# Designing a minibinder for a heme NO-binding domain

The target is a bacterial heme NO-binding domain-containing protein.

Target sequence: MYGLVNKAIEKMVRSHFNDATWEAIKQKAEIKTEAFISMEGYPDELTYRLVGAASEVLELSPADVMHAFGKYWVQFTAQEGYGELMEMNGEDLPEFLENLDDLHARVGVMFPKLKPPSFDCDEADEEELTLHYHSERDGLAPMVMGLVEGLGERFETEVDINQTHSREEGADHDQFSVKYRVKCPFH

Starting binder sequence: SELERRAREAFREYIEDPSEENLKRFLNAALEAARNGSEAVQAFLEFLFGDLEELEEAVKELNQ

Here is the predicted structure of the unmutated complex.
């Protein structure tokens, strides 16, 4: 996993809590690295230790840590000046998810051996859609829910997302019911 | 940065005319920006694909 992922976890903790909390997490995870380098590869196990240590120190479940991280990832990218790229992909939440679905489908055609995480969406009506999430990695469903909530906040849209099918419980892939409602139109 | 600007332009071209050619142009420009220190573009790629290492390998093979 590239170091930007671990760097974003660090920034989330420092931003939402404090530097001392980050140091406690790092010590509990037995991490000796002083600084993560964004485009350097790190063992996935190191990231798993960070999440586990964060769970213990913050008194949150691992699922809650992953959910918070998914939500932060959307904010983190906006703080790094990437908001223009997100705005190009869609003007509201359903458009963004539909364009992401289209992008993933094209990647699948171009790279038939690649198995990236992907989203497919089916719109049930104007305020609800079904989100299908495909990934080779396990345990990412809480992070996906956080990502969708973070997108909702970015598009000023209330989101109620619930997992309806779980790979960990034997389903073919994760599925979510996404209910959404645009907040105040004056922004 | 100039590399970030090129990646944004390539993404806009893809959104305006979604094709495999324009997607390939975006992926190449974005990976170049990320390799040259653009955390913003790297974060966007990680958001889109979740495993940037596998994507890089696939794009490298495509360009060969």
């Amino acid at each position: 996993m590239y170091g930007l992922v671990n760097k974003a976890i660090e920034k989330m903790v420092r931003s939402h809590f404090n530097d001392a909390t980050w140091e406690a997490i790092k010590q509990k995870a037995e991490i000796k690295t002083e600084a993560f380098i964004s485009m350097e590869g790190y063992p996935d196990e190191l990231t798993y230790r960070l999440v586990g240590a964060a769970s213990e120190v913050l008194e949150l479940s691992p699922a809650d840590v992953m959910h918070a991280f998914g939500k932060y990832w959307v904010q983190f990218t906006a703080q790094e000046g990437y908001g223009e790229l997100m705005e190009m992909n869609g003007e509201d939440l359903p458009e963004f998810l539909e364009n992401l679905d289209d992008l993933h489908a094209r990647v699948g055609v171009m790279f038939p051996k690649l198995k990236p995480p992907s989203f497919d969406c089916d719109e049930a009506d104007e305020e609800e859609l079904t989100l299908h999430y495909h990934s080779e990695r396990d345990g990412l469903a809480p992070m996906v829910m956080g990502l969708v909530e973070g997108l909702g906040e970015r598009f000023e849209t209330e989101v109620d997302i619930n997992q309806t099918h779980s790979r960990e419980e034997g389903a073919d892939h994760d599925q979510f019911s996404v209910k959404y409602r645009v907040k105040c139109p004056f922004h | 940065s100039e590399l970030e600007r090129r990646a944004r332009e390539a993404f806009r071209e893809y959104i305006e005319d979604p094709s495999e050619e324009n997607l390939k142009r975006f992926l190449n420009a974005a990976l170049e920006a990320a390799r040259n220190g653009s955390e913003a573009v790297q974060a966007f790629l990680e958001f889109l694909f979740g495993d940037l290492e596998e994507l890089e390998e696939a794009v490298k093979e495509l360009n060969q």

All structures here are computed, and each change in binding is a model's prediction rather than a measurement.

## The aromatic side chains of helices 1 and 3

F11W/V41M is predicted to strengthen binding to the target. On binder helix 1, F11 rests against the target's L85, M88 and N89. Tryptophan keeps that footprint and, with its ring NH, adds a hydrogen bond to the backbone of L85. On helix 3, V41 has no steady partner, whereas the longer methionine reaches L85. Either mutation could account for the gain. Both are carried forward, and this mutant becomes the template, the best design so far, on which new mutants are built and against which they are judged.

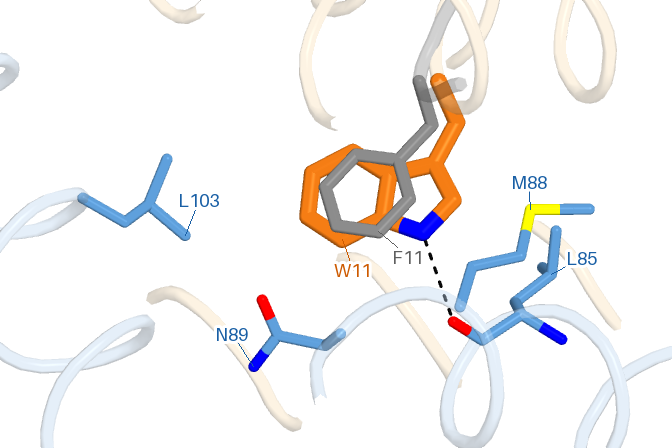
F11W beside target L85, M88 and N89, with the old side chain in gray, the new one in orange and target residues in blue. Here and below, any dashes link polar atoms that lie close in one sampled model; the text goes by what most predictions agree on, which may be fewer bonds.

Relative to the template, F47Y/E53D makes a far poorer predicted binder. F47, on helix 3, sits among the target's W73, M86, F96 and L147. Tyrosine retains only F96 and L147, and nearby binder residues slip off target W73 and F76. A hydroxyl is costly to bury without a partner, which may be the trouble in such a greasy pocket. On helix 4, D53 gains hydrogen bonding to target Y2, though its own effect cannot be separated out.

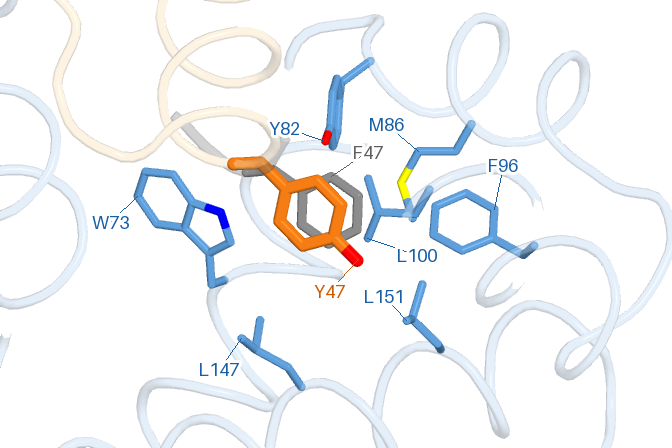
F47Y among target W73, M86, F96 and L147.

If F44I/V59H is introduced, the model expects binding to be impaired. F44, on helix 3, lies against target Y82, L85 and M86, and the smaller, branched isoleucine loses M86. The binder's E39 and Q42 also give up their hydrogen bonds to target S38. On helix 4, H59 still meets target F111, but with a more polar side chain than valine. Either substitution could make a poorer match to a hydrophobic surface.

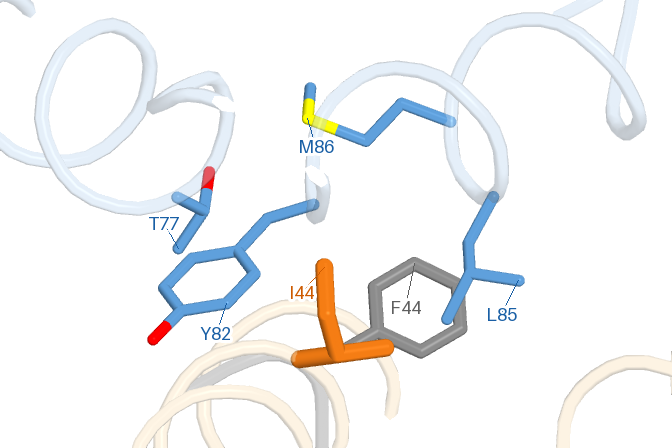
F44I with target T77, Y82, L85 and M86.

Predicted affinity after W11F/Q42K stands far below that of the template. Phenylalanine at binder position 11 keeps the same neighbors but cannot hydrogen-bond to the backbone of target L85. On helix 3, Q42 touches target L4, S38 and M39 and bonds to the backbone of S38; lysine loses L4 and that bond. Both mutations remove a hydrogen bond to the target's main chain, a plausible shared cause.

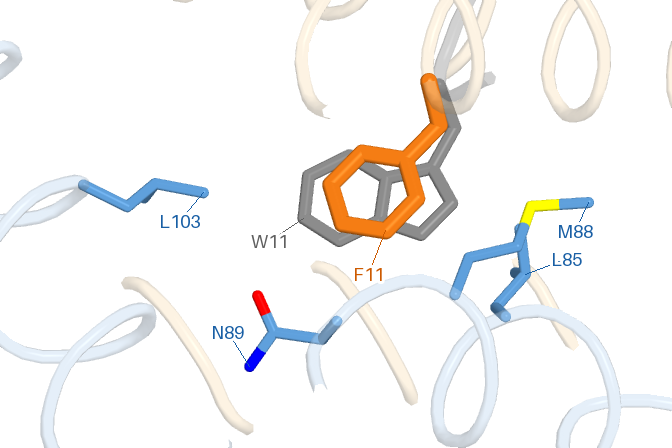
W11F next to target L85, M88 and N89.

## The rim of the interface and the pocket beside it

With A34G/A40F in place, the target is predicted to be engaged far worse than by the template. Binder position 34, on helix 2, only grazes target M39 as alanine or glycine, though glycine may loosen the helix. A40, near the start of helix 3, touches target E80. Phenylalanine there meets Y82 instead and gains a backbone hydrogen bond to it, but binder F44 loses Y82 and A43 loses target F76. The large ring may be wedging the helix away.

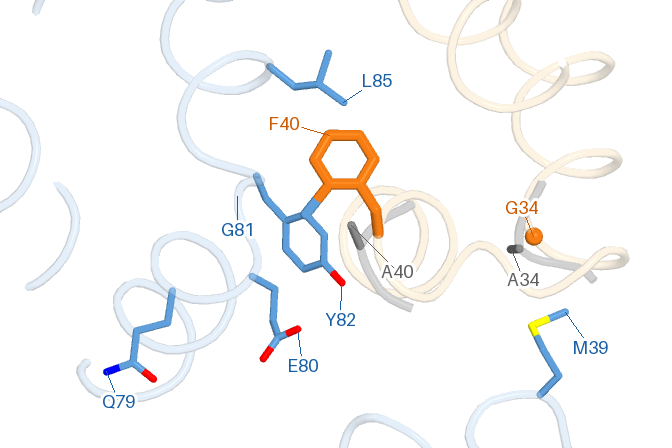
A40F and A34G, with target M39, E80, G81 and Y82.

E20D/E53L weakens predicted binding. On binder helix 2, D20 keeps the glutamate's contact with target M110 and adds a salt bridge to R106, while L53 stays against target Y2. Elsewhere, binder I15 loses target N89, and the hydrogen bonds to target S38 disappear. The local contacts do not explain the decline, and a new salt bridge is evidently no guarantee of a better design.

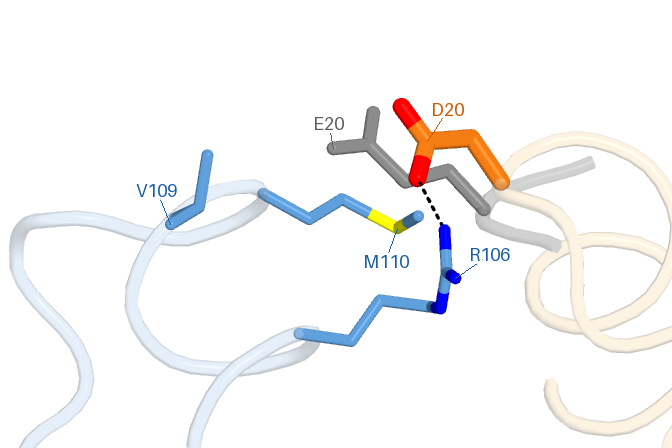
E20D near target R106, V109 and M110.

Compared with the template, W11F/K24E gives a poorer binder in the model. Binder position 11 again loses its hydrogen bond to target L85. On helix 2, K24 only brushes target M110, and glutamate settles against it more fully while reversing the charge. Both mutants that restore phenylalanine fall behind, which suggests that tryptophan matters, although neither tests it alone.

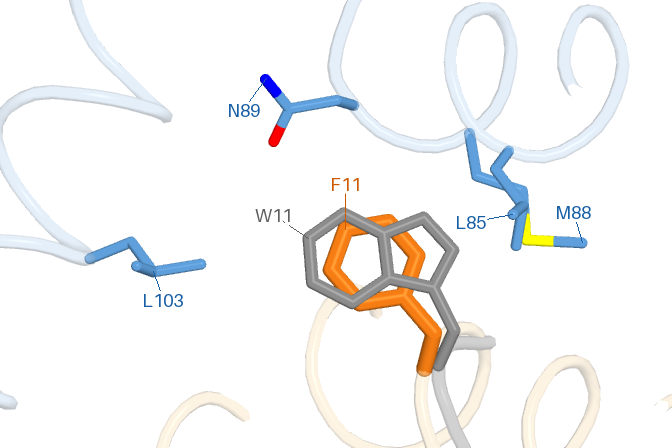
W11F against target L85, M88 and N89.

For P18R/L48Y, the predicted verdict is a large impairment. In the loop after binder helix 1, P18 lightly touches target R106; arginine makes a backbone hydrogen bond there and reaches N89 and N99. On helix 3, L48 lies against target L103, with its backbone bonded to H104. Tyrosine keeps these, extends to F96 and L100, and hydrogen-bonds to N89. Yet binder A43 and E46 lose target F76 and W73. The bulky ring may displace helix 3, or the loop may miss proline's rigidity.

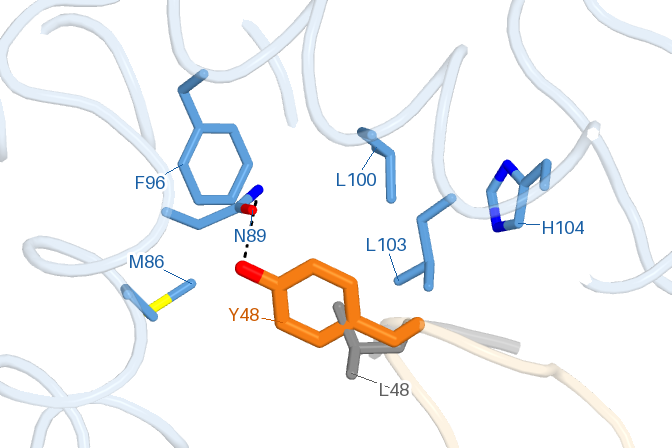
L48Y among target N89, F96, L100, L103 and H104.

## Along the target's L103 and N89

Computed affinity after Y14L stands about level with that of the template. Y14, on binder helix 1, lies against target L103 and R106 and hydrogen-bonds to R106. Leucine keeps only a glancing contact with L103, while binder P18 settles against R106 and L23 shifts from target L103 to V107. The tyrosine's hydrogen bond appears dispensable, perhaps because neighbors compensate. With nothing gained, the template keeps Y14.

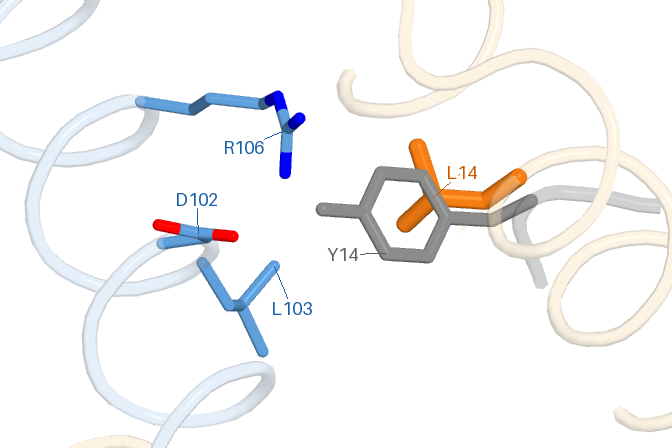
Y14L with target D102, L103 and R106.

With F44I/F49L in place, the modelled binder engages the target far worse than the template does. This time I44 keeps target Y82, L85 and M86, so the loss of M86 is not a general explanation for isoleucine's showing. F49, at the end of binder helix 3, spans target L103 and V107, and leucine reaches only L103. The hydrogen bonds to target S38 vanish, as in the earlier F44I mutant. Shrinking both aromatic side chains may change how the whole helix sits.

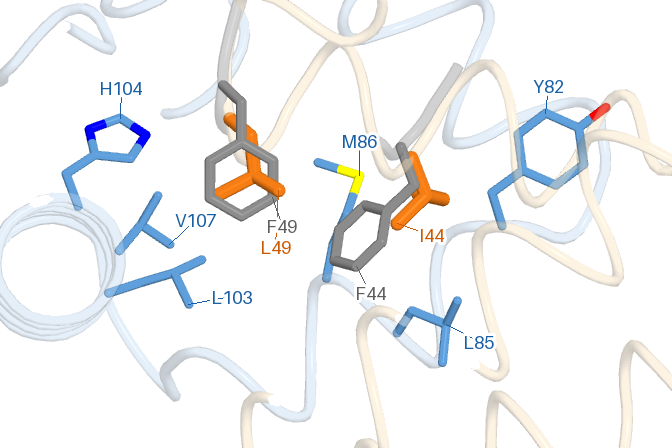
F49L and F44I, with target Y82, L85, M86, L103 and V107.

I15L is expected to weaken binding. Isoleucine and leucine at this position on binder helix 1 both touch target M88 and N89, and helix 2 even picks up contacts, so the contacts offer no clear explanation. Because the mutation comes alone, however, the loss belongs to it. The side chains are isomers, which suggests that shape matters here.

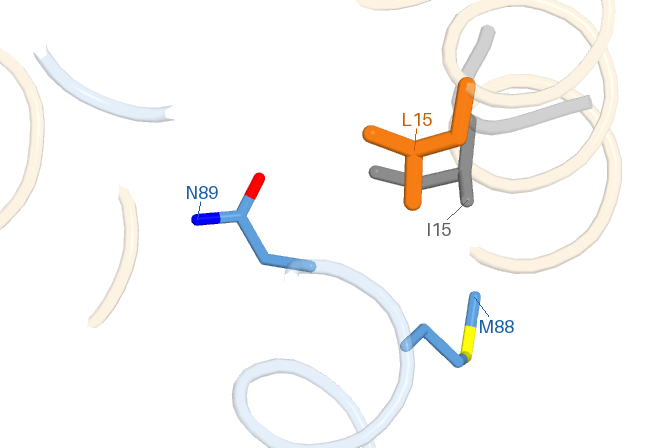
I15L beside target M88 and N89.

Relative to the template, I15V/E53A makes a poorer predicted binder. Valine branches as isoleucine does and still meets target M88 and N89, but is a carbon shorter. A53 has no steady hold on target Y2, and binder A43 loses target F76. The result fits a preference for isoleucine's exact shape at position 15, though the shortened side chain at 53 could also be responsible.

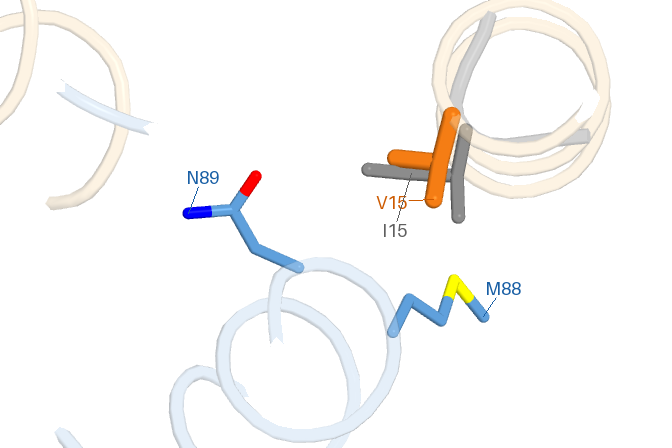
I15V beside target M88 and N89.

## Helix 3 and the patch around the target's Y2

If E39K/E53M is introduced, the model expects essentially no change in binding. E39, at the start of binder helix 3, forms salt bridges with target K7 and K11, touches L4 and hydrogen-bonds to target S38. Lysine abandons all of this and lies against the acidic E80. Meanwhile M53 spreads over target M1, Y2 and G41. Either the salt bridges contribute little, as is common for exposed ones, or methionine offsets their loss. Neither mutation is kept.

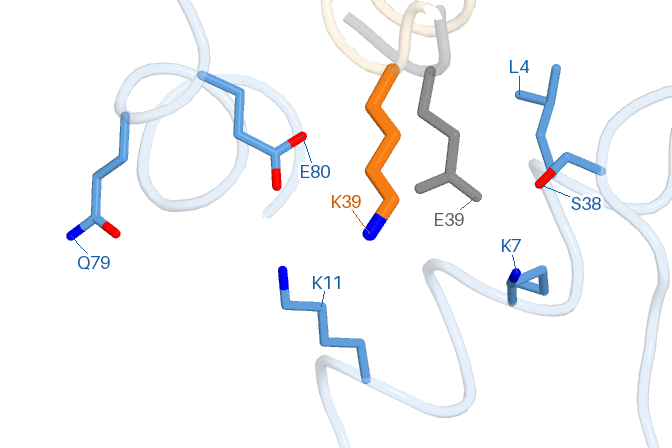
E39K with target L4, K7, K11, S38 and E80.

Predicted affinity after A40G stands far above that of the template. Removing the methyl group gives up the contact with target E80, and glycine itself only skims Y82. The gains are nearby: the binder's E4 and S38 now hydrogen-bond to target Y82, and A34 rests against target M39. Glycine probably makes room for Y82 to settle against the binder, an interpretation that also fits the poor result of the mutant carrying phenylalanine here. A40G joins F11W/V41M in the new template.

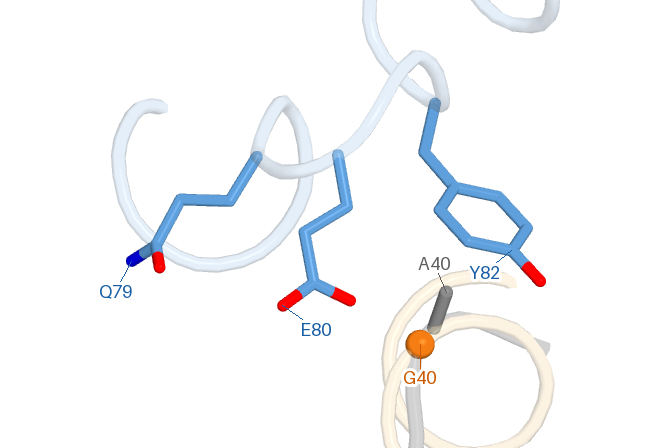
A40G near target Q79, E80 and Y82.

With L48M in place, the target is predicted to be engaged about as well as by the template. Methionine keeps the contact with target L103 and the backbone bond to H104, and extends to N89, F96 and L100. Binder F47 gains target V74, while F44 loses target T77. A flexible chain may fit where tyrosine's rigid ring is awkward, but the extra reach brings no clear benefit, so L48 stays.

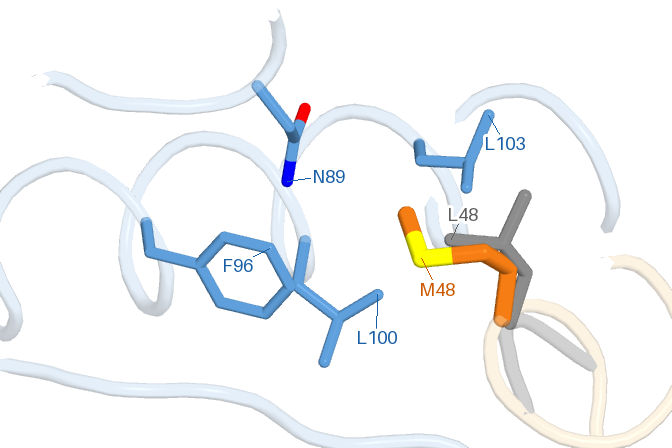
L48M among target N89, F96, L100 and L103.

K24E/L52K weakens binding in the prediction. E24 touches target M110 as the lysine does, and K52, on binder helix 4, stays against target Y2. However, binder R35 loses its hydrogen bonds to Y2 and the backbone of target M39, and P18 loses its backbone bond to target R106. A new positive charge near R35 might disturb it. K24E also appeared in an earlier weaker mutant, so it may share the blame.

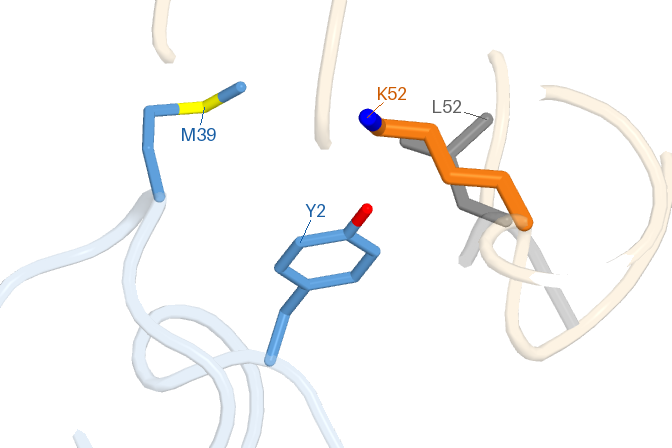
L52K with target Y2 and M39.

## What the target asks of a binder

The best design carries F11W/A40G/V41M. It is predicted to bind far better than the starting design, and the model is confident of its interface.

Final binder sequence: SELERRAREAWREYIEDPSEENLKRFLNAALEAARNGSEGMQAFLEFLFGDLEELEEAVKELNQ

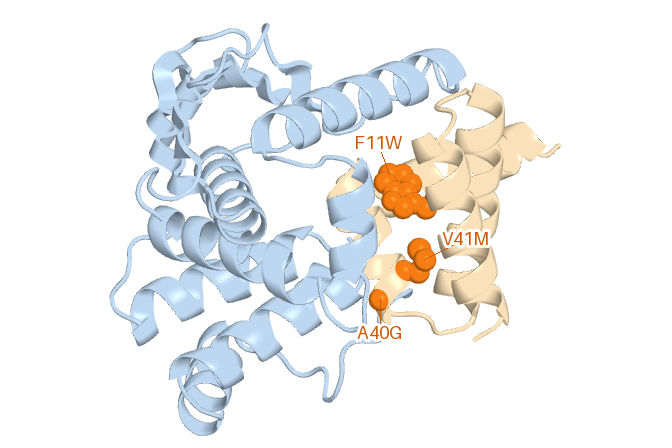
The whole final complex, with the target in pale blue, the binder in pale orange and side chains that differ from the start as orange spheres.

The predictions favor a hydrophobic core built on binder helix 3. F44 lies against target Y82, L85 and M86, F47 fills the pocket lined by W73, F96, L147 and L151, and F49 covers L103 and V107. Phenylalanine is the safest choice at each, although the replacements were all tested alongside other mutations. Position 48 accepts leucine or methionine.

The clearest preference is for glycine at binder position 40, where target Y82 appears to need room to meet the binder's E4, S38 and M41. On helix 1, the predictions favor tryptophan at 11, bonded to the backbone of target L85, and isoleucine at 15, against target M88 and N89. At the edges, Q42 is worth keeping for its bond to the backbone of target S38, as are the nonpolar side chains of helix 4 around target Y2 and F111. Binder position 14 tolerates leucine, and the charge at 39 can be reversed, at least when M53 accompanies it.

The computed results argue against bulk at binder position 40, tyrosine at 47 or 48, smaller side chains at 44 and 49, and added charge at 52, with the caution that these all come from paired mutations. They also argue against adding contacts for their own sake: several mutants gain hydrogen bonds or a salt bridge and still fall behind, while the largest predicted gain comes from removing a methyl group.